# Side-chain swaps in a nanobody against a PNKP phosphatase domain

A tryptophan is the most distinctive residue of this site, sitting in a helix right beside a second one, with several charged residues nearby. The target is the polynucleotide kinase PNKP phosphatase domain-containing protein from Candidatus Thorarchaeota archaeon SMTZ-45, and the binder is a 113-residue nanobody (VHH).

Target sequence: MATYAVDIDGTLCVEDRDWWKYAEAKPIKRNIAKINRLYREGHTIVLYTSRYEDDREVTAKWMKKHGVNYHRIEFGKFRADFYIDSVAKRPEEL

Starting nanobody: EVQLVESGGGVVQPGGSLRLSCVASRITSSIEIVAWYRQTPGNQRDWLATILRSGRTAYADSVKGRFTVSRDNAKNTVYLQMNSLRPEDTALYYCRDQIDDYWGQGTLVTVSS

Modelled complex:
Amino acid sequence: MATYAVDIDGTLCVEDRDWWKYAEAKPIKRNIAKINRLYREGHTIVLYTSRYEDDREVTAKWMKKHGVNYHRIEFGKFRADFYIDSVAKRPEEL
Amino acid sequence: EVQLVESGGGVVQPGGSLRLSCVASRITSSIEIVAWYRQTPGNQRDWLATILRSGRTAYADSVKGRFTVSRDNAKNTVYLQMNSLRPEDTALYYCRDQIDDYWGQGTLVTVSS
């Protein structure tokens, strides 16, 4: 059993910098399926996003619409061009 | 069972103003993200503006500075204030609930000299 911090934009949906399009973001179905498998296997799934807190409602509704299983959403991830981390995984590695 | 109803359209001279309203039904009582579009005959609907329940807004470049979107959450109503209207603003104006993908019937705005 592990805890996964899962990004949203570019990972669960096709990235678009225009926040007013979040409700219509195109899902990356293969990645959603991988996250849902981890969820079913008993892992803790925390969505960790650089979106702002006032996007919580549109984000949560999008997750429900596209069948994403998760335990909570953490907003306000520091926005960077790259993240360097010893435990980082790309969606392809799952 | 219409969930969104636009009103406030009409005929106005160039340079004039109109205020459109989009009223949500009880079924859509928590309209989280609402957008305004407009359509001229033979063309796709053009996005104009979006407003979140929080009041955060975004505008198409073609209407920035002339149009203002706002909302009254107690009334489940979104407004589009249109100022400095031009003949090219003549169109059928729609509001849309972007989460549940409901559209209103549209309200006609005609700007004529």

Every structure and outcome here is predicted by a model, not measured in an experiment. Numbering is sequential along each chain and follows no antibody scheme. Each variant is built on and compared with the parent sequence, meaning the best design up to that point.

## 1. R56W+T57V+Q98H

This variant changes binder R56 and T57 in CDR2 and Q98 in CDR3. The starting design has no reliable placement on the target, so their contacts are unknown. Predicted binding is weaker. The variant cannot be placed reliably either, and the loss cannot be assigned to any single swap.

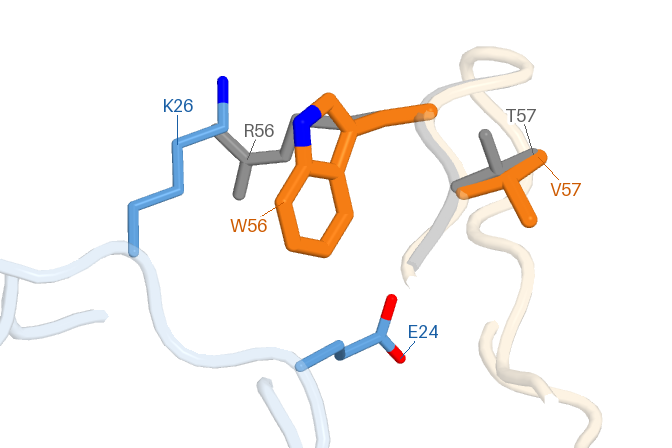
R56W and T57V near target E24 and K26, with the old binder laid onto the new pose, old side chains in gray, new ones in orange and target residues in blue. Here and below, any dashes link polar atoms that lie close in one sampled model; the discussion ignores those that don't recur across predictions.

## 2. R56L

Binder R56, with no known partners, becomes leucine, trading a positive charge for a branched hydrocarbon. Computed binding goes down. The pose stays uncertain, so contacts cannot explain the drop.

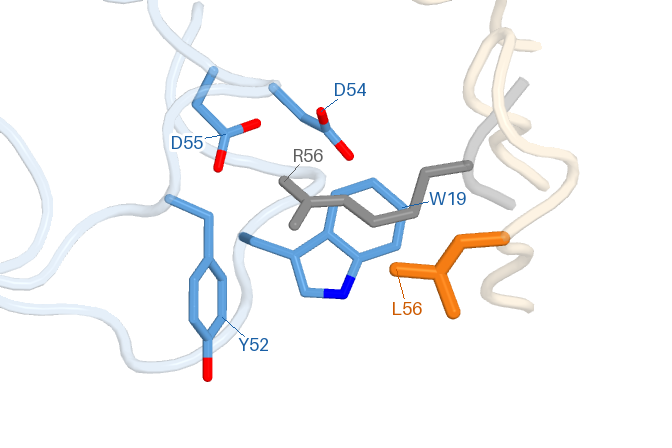
R56L with target W19, Y52, D54 and D55.

## 3. S30T+S54D+R56T

The binder gains a methyl group at S30 in CDR1, while CDR2 gains an acid at S54 and loses the charge of R56. None of the old residues has dependable contacts. The variant comes out behind in the prediction. Its placement is also unresolved, and the three effects cannot be separated.

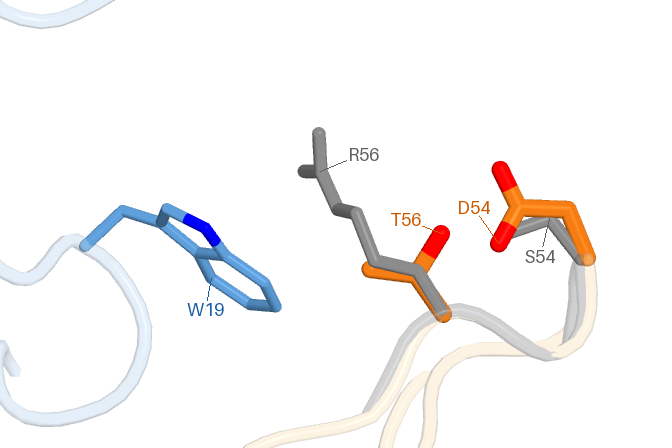
R56T and S54D near target W19, with the old binder laid onto the new pose.

## 4. R56Y

Tyrosine puts an aromatic ring and a hydroxyl in place of binder R56, whose contacts remain undefined. Predicted binding is weaker than for the parent sequence. No trustworthy pose emerges to show why.

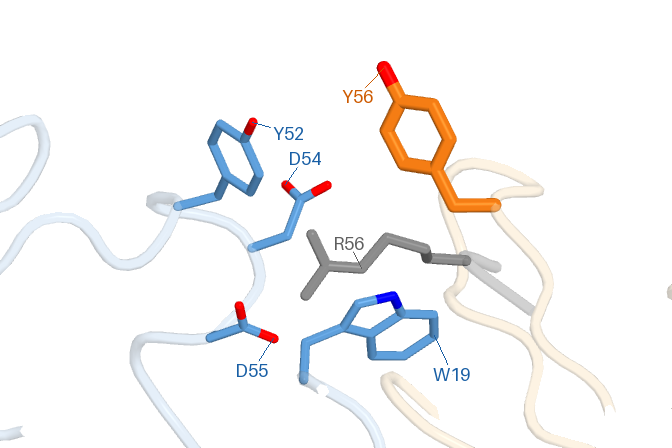
R56Y beside target W19, Y52, D54 and D55.

## 5. R56H

The same binder arginine becomes histidine, which is shorter and mostly uncharged at neutral pH. Computed binding falls, and the docking is still uncertain. With leucine, tyrosine and histidine each losing as single swaps, a fair inference is that arginine's charge or reach matters here.

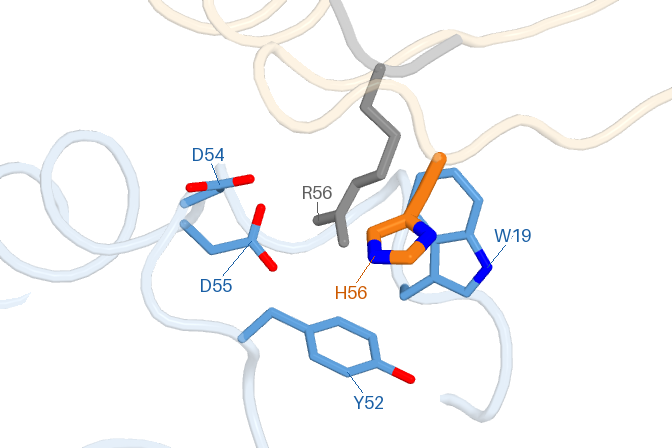
R56H shown with target W19, Y52, D54 and D55.

## 6. Q98A

In CDR3, binder Q98 has no assignable partner and is trimmed to alanine. This variant comes out behind in the prediction, with no settled pose to explain it. The starting design remains the parent sequence.

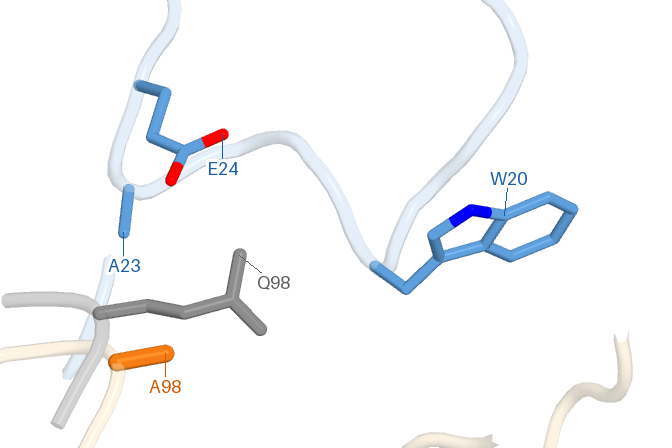
Q98A near target W20, A23 and E24.

## 7. E32N

Binder E32 in CDR1, also without defined contacts, becomes a shorter, neutral asparagine. Computed binding goes up sharply, and E32N is carried forward.

The nanobody now has a credible pose, in which N32 hydrogen-bonds to target E57 and rests against it. A glutamate here would probably put one negative charge against another. The amide would remove that repulsion while offering a hydrogen-bond donor to the target's carboxylate.

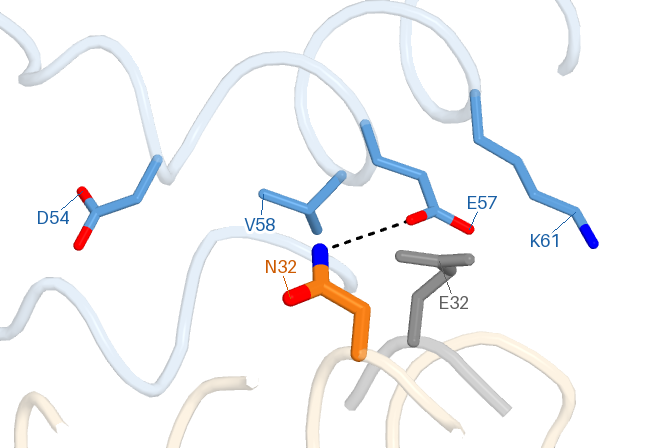
E32N with target D54, E57, V58 and K61.

## 8. T50H

In the new parent sequence, binder T50 in CDR2 lies against target W19 and W20. With histidine in its place, predicted binding is far weaker. The pose becomes unreliable again, possibly because an imidazole ring is too bulky for the space that threonine fills beside the tryptophans.

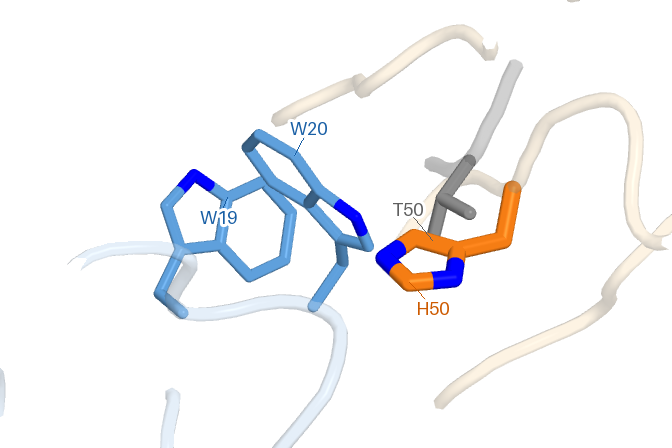
T50H next to target W19 and W20.

## 9. I99V

Binder I99 in CDR3 touches target E57, V58 and K61, and valine shortens it by one carbon. The variant comes out behind in the prediction. V99 keeps V58 and K61 but no longer reaches E57, which suggests that isoleucine fills the space along this helix more completely.

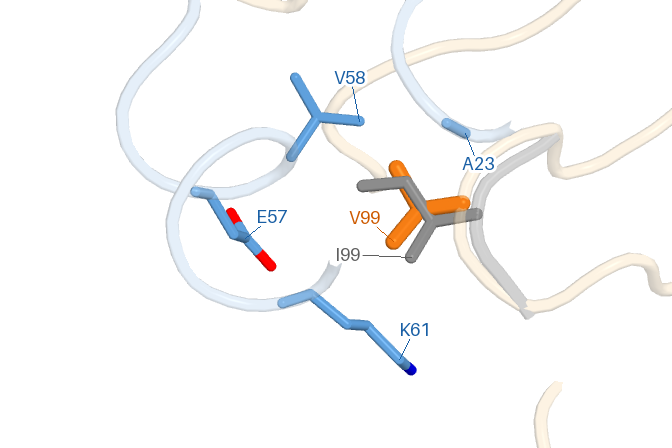
I99V among target A23, E57, V58 and K61.

## 10. A58S

Binder A58 in CDR2 nestles against target W19 and W20, and serine adds a hydroxyl to it. Computed binding drops steeply, and the nanobody can no longer be placed with confidence. A likely cause is the cost of burying a polar group against the tryptophan rings, where a plain methyl needs no hydrogen-bond partner.

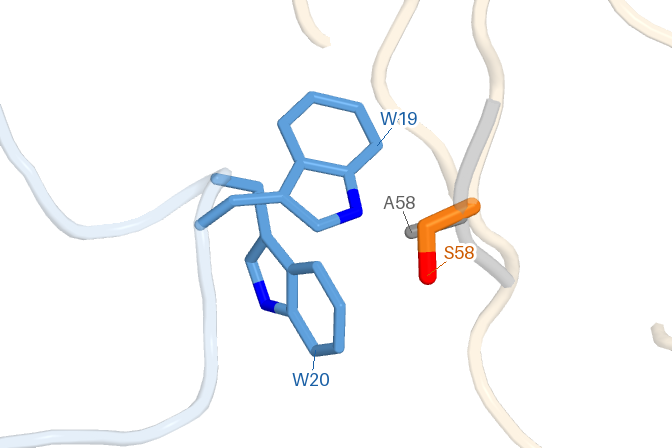
A58S beside target W19 and W20.

## 11. Q98P

Binder Q98, which in the parent sequence hydrogen-bonds to the backbone of target W20, becomes proline. Predicted binding is stronger, so Q98P joins E32N.

P98 gives up the hydrogen bond and sits against target A23 and E24. Elsewhere, binder R56 loses touch with target Y52, and binder I99 with target E57. Proline's ring restricts the backbone, so it may hold CDR3 in a shape that outweighs those losses. The earlier alanine and histidine offer no such restraint, though they were tried without E32N.

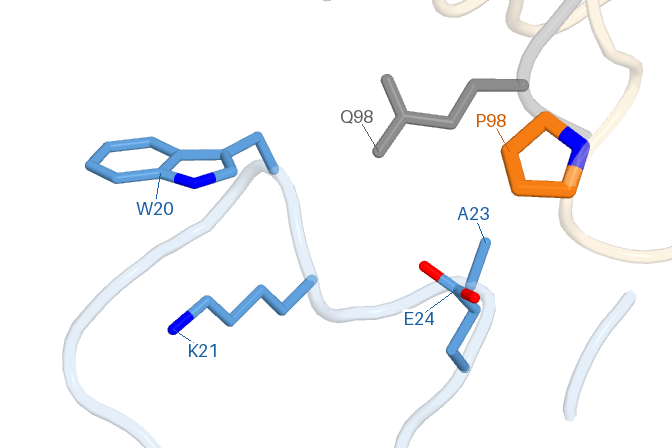
Q98P with target W20, K21, A23 and E24.

## 12. I33M

Methionine replaces binder I33, a CDR1 residue that leans on target V58. The variant comes out ahead in the prediction and becomes the parent sequence.

M33 still meets V58, while binder R56 regains target Y52 and binder P98 loses target A23. A flexible, unbranched chain may let the surfaces settle together more easily, but the contacts do not clearly explain the gain.

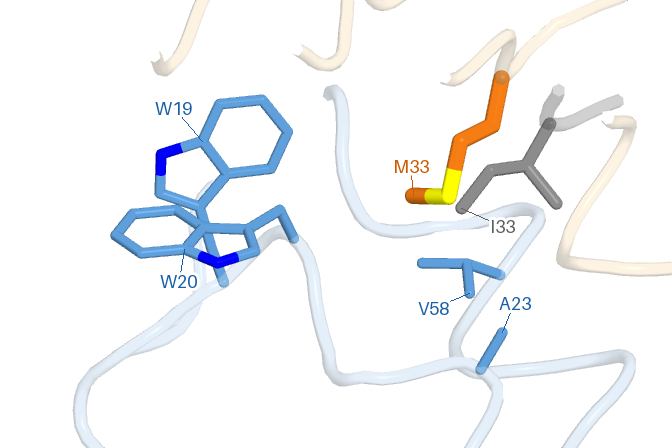
I33M among target W19, W20, A23 and V58.

## 13. T28D

Binder T28 in CDR1 makes no consistent contact with the target, and this swap turns it into an acid. Computed binding is about the same, so T28 stays. D28 finds no steady partner either. Binder R26 now comes near the like-charged target K61, with no evident net cost.

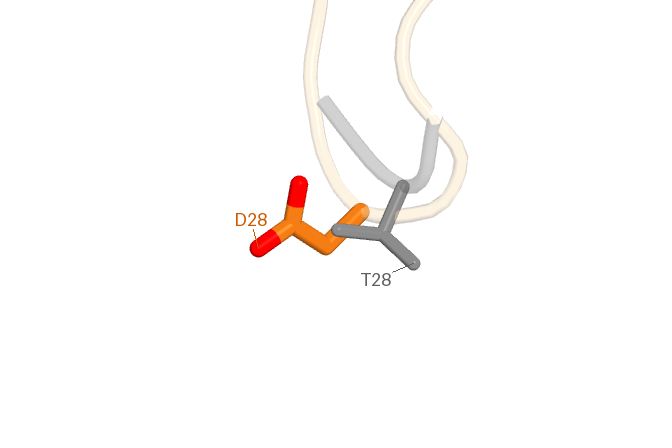
T28D, with no target residue close enough to be drawn.

## 14. D100G

Binder D100 in CDR3 forms a salt bridge with target K61, and glycine removes the side chain altogether. Predicted binding is essentially unchanged, and the swap is not kept. G100 only grazes K61, so the bridge seems to add little, as can happen when water solvates both charges well.

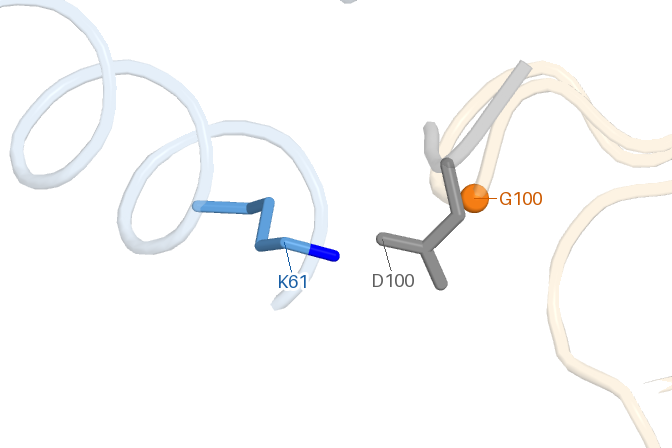
D100G near target K61.

## 15. D100N

Asparagine keeps the shape of binder D100 but drops the charge that pairs with target K61. The variant comes out level in the prediction, leaving the parent sequence as it is. N100 hydrogen-bonds to K61. Together with the glycine result, this suggests that the position does not need a negative charge.

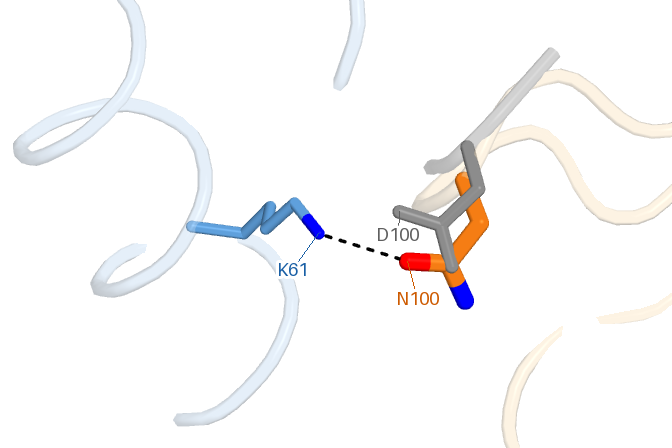
D100N beside target K61.

## 16. R56Q

Binder R56 now lies along target W19 and Y52 and forms salt bridges with target D54 and D55. When it becomes glutamine, computed binding goes down by a large margin.

Q56 retains only W19, and binder L52 and S54 both stop pressing against target D54. Arginine appears to anchor this part of CDR2, passing the aromatic rings to deliver a positive charge to the acids. That reading also fits the earlier losses at this position.

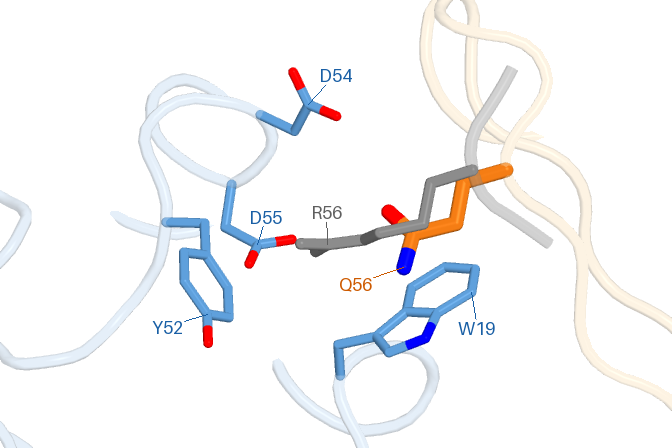
R56Q with target W19, Y52, D54 and D55.

## 17. L52I

Binder L52 in CDR2 contacts target W19 and D54, and isoleucine moves its branch point closer to the backbone. Predicted binding holds steady, and leucine is retained. I52 keeps both partners, although binder R56 slips away from target Y52. Either isomer seems able to cover this spot.

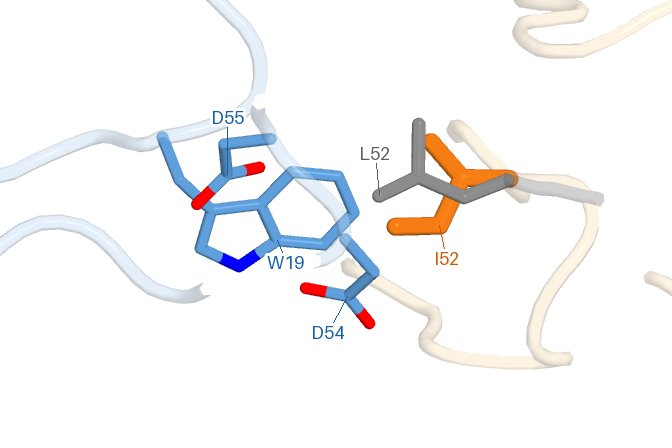
L52I near target W19, D54 and D55.

## 18. I99Y

Binder I99, which rests on target V58 and K61 in the parent sequence, becomes the much larger tyrosine. This variant comes out far behind in the prediction.

Y99 keeps those partners and adds a hydrogen bond to the backbone of V58, but binder N32 loses its hydrogen bond to target E57. The ring may disturb the neighboring fit, costing more than its own bond returns. Since valine also loses, this position appears sensitive to size in both directions.

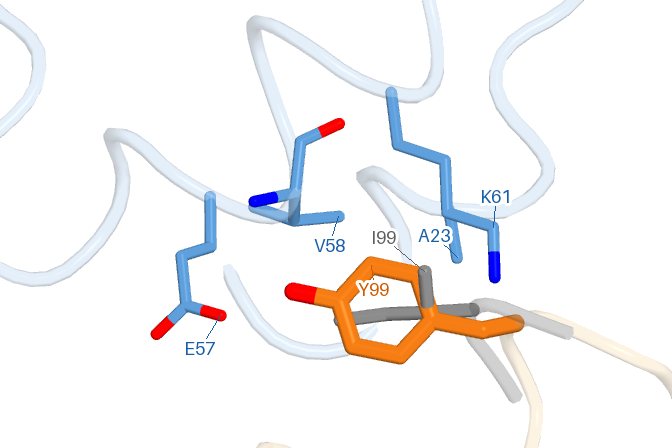
I99Y among target A23, E57, V58 and K61.

## 19. S29Y+T57H+D100Y

Each CDR of the binder receives a swap. Beforehand, S29 has no lasting target contact, T57 just brushes target W19, and D100 holds its salt bridge to target K61. Predicted binding is stronger, and all three swaps are kept.

Y29 still lacks a steady partner, and H57 only skims W19. Y100 hydrogen-bonds to target E57 and lies against both E57 and K61, while binder M33 picks up target W20. The contacts point toward Y100, whose ring can cover the carbon stretches of charged side chains, but no variant isolates it, so the gain belongs to the combination.

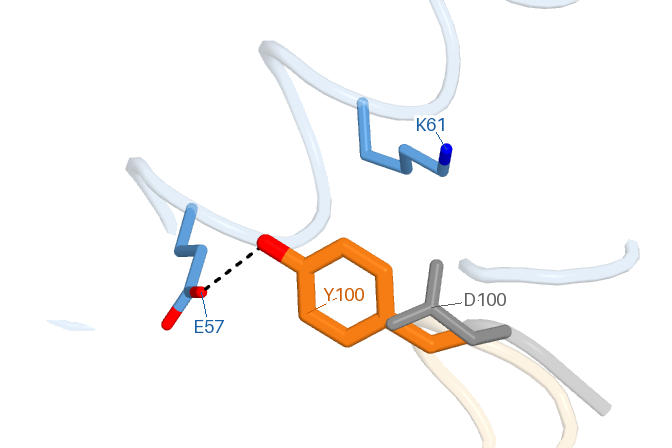
D100Y with target E57 and K61.

## What this target wants from a binder

The best design is variant 19, which carries S29Y+E32N+I33M+T57H+Q98P+D100Y. Its predicted binding is far stronger than that of the starting design, and its interface is modelled with confidence.

Final sequence: EVQLVESGGGVVQPGGSLRLSCVASRITYSINMVAWYRQTPGNQRDWLATILRSGRHAYADSVKGRFTVSRDNAKNTVYLQMNSLRPEDTALYYCRDPIYDYWGQGTLVTVSS

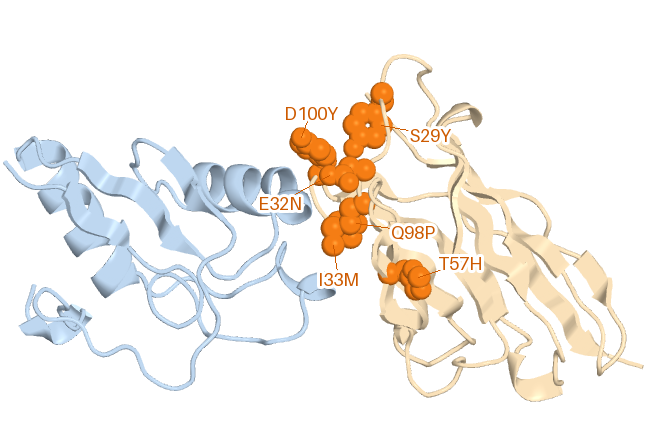
The whole final complex, with the target in pale blue, the binder in pale orange and the side chains that differ from the start as orange spheres.

Around target W19 and W20, the predictions favor close, largely nonpolar packing, supplied by binder M33, T50, L52, A58 and framework W47. Positions 50 and 58 look the least forgiving, favoring a compact threonine and a bare methyl, while position 52 accepts leucine or isoleucine.

Opposite the target's acids, the predictions favor positive charges and hydrogen-bond donors. Binder R56 pairs with target D54 and D55, and neutral N32 bonds to target E57. Binder S54 also bonds to target D54, and binder R96 pairs with target E24, though neither is tested alone.

Along the target helix bearing E57, V58 and K61, the preferred residue at binder position 99 is isoleucine. Tyrosine at 100 is favored as part of a combination, and a salt bridge there appears dispensable. Proline at 98 may help through loop shape, since it is not among the final contacts.

The predictions argue against an acid at binder position 32, histidine at 50, a hydroxyl at 58, replacing the arginine at 56, and either shrinking or enlarging the isoleucine at 99.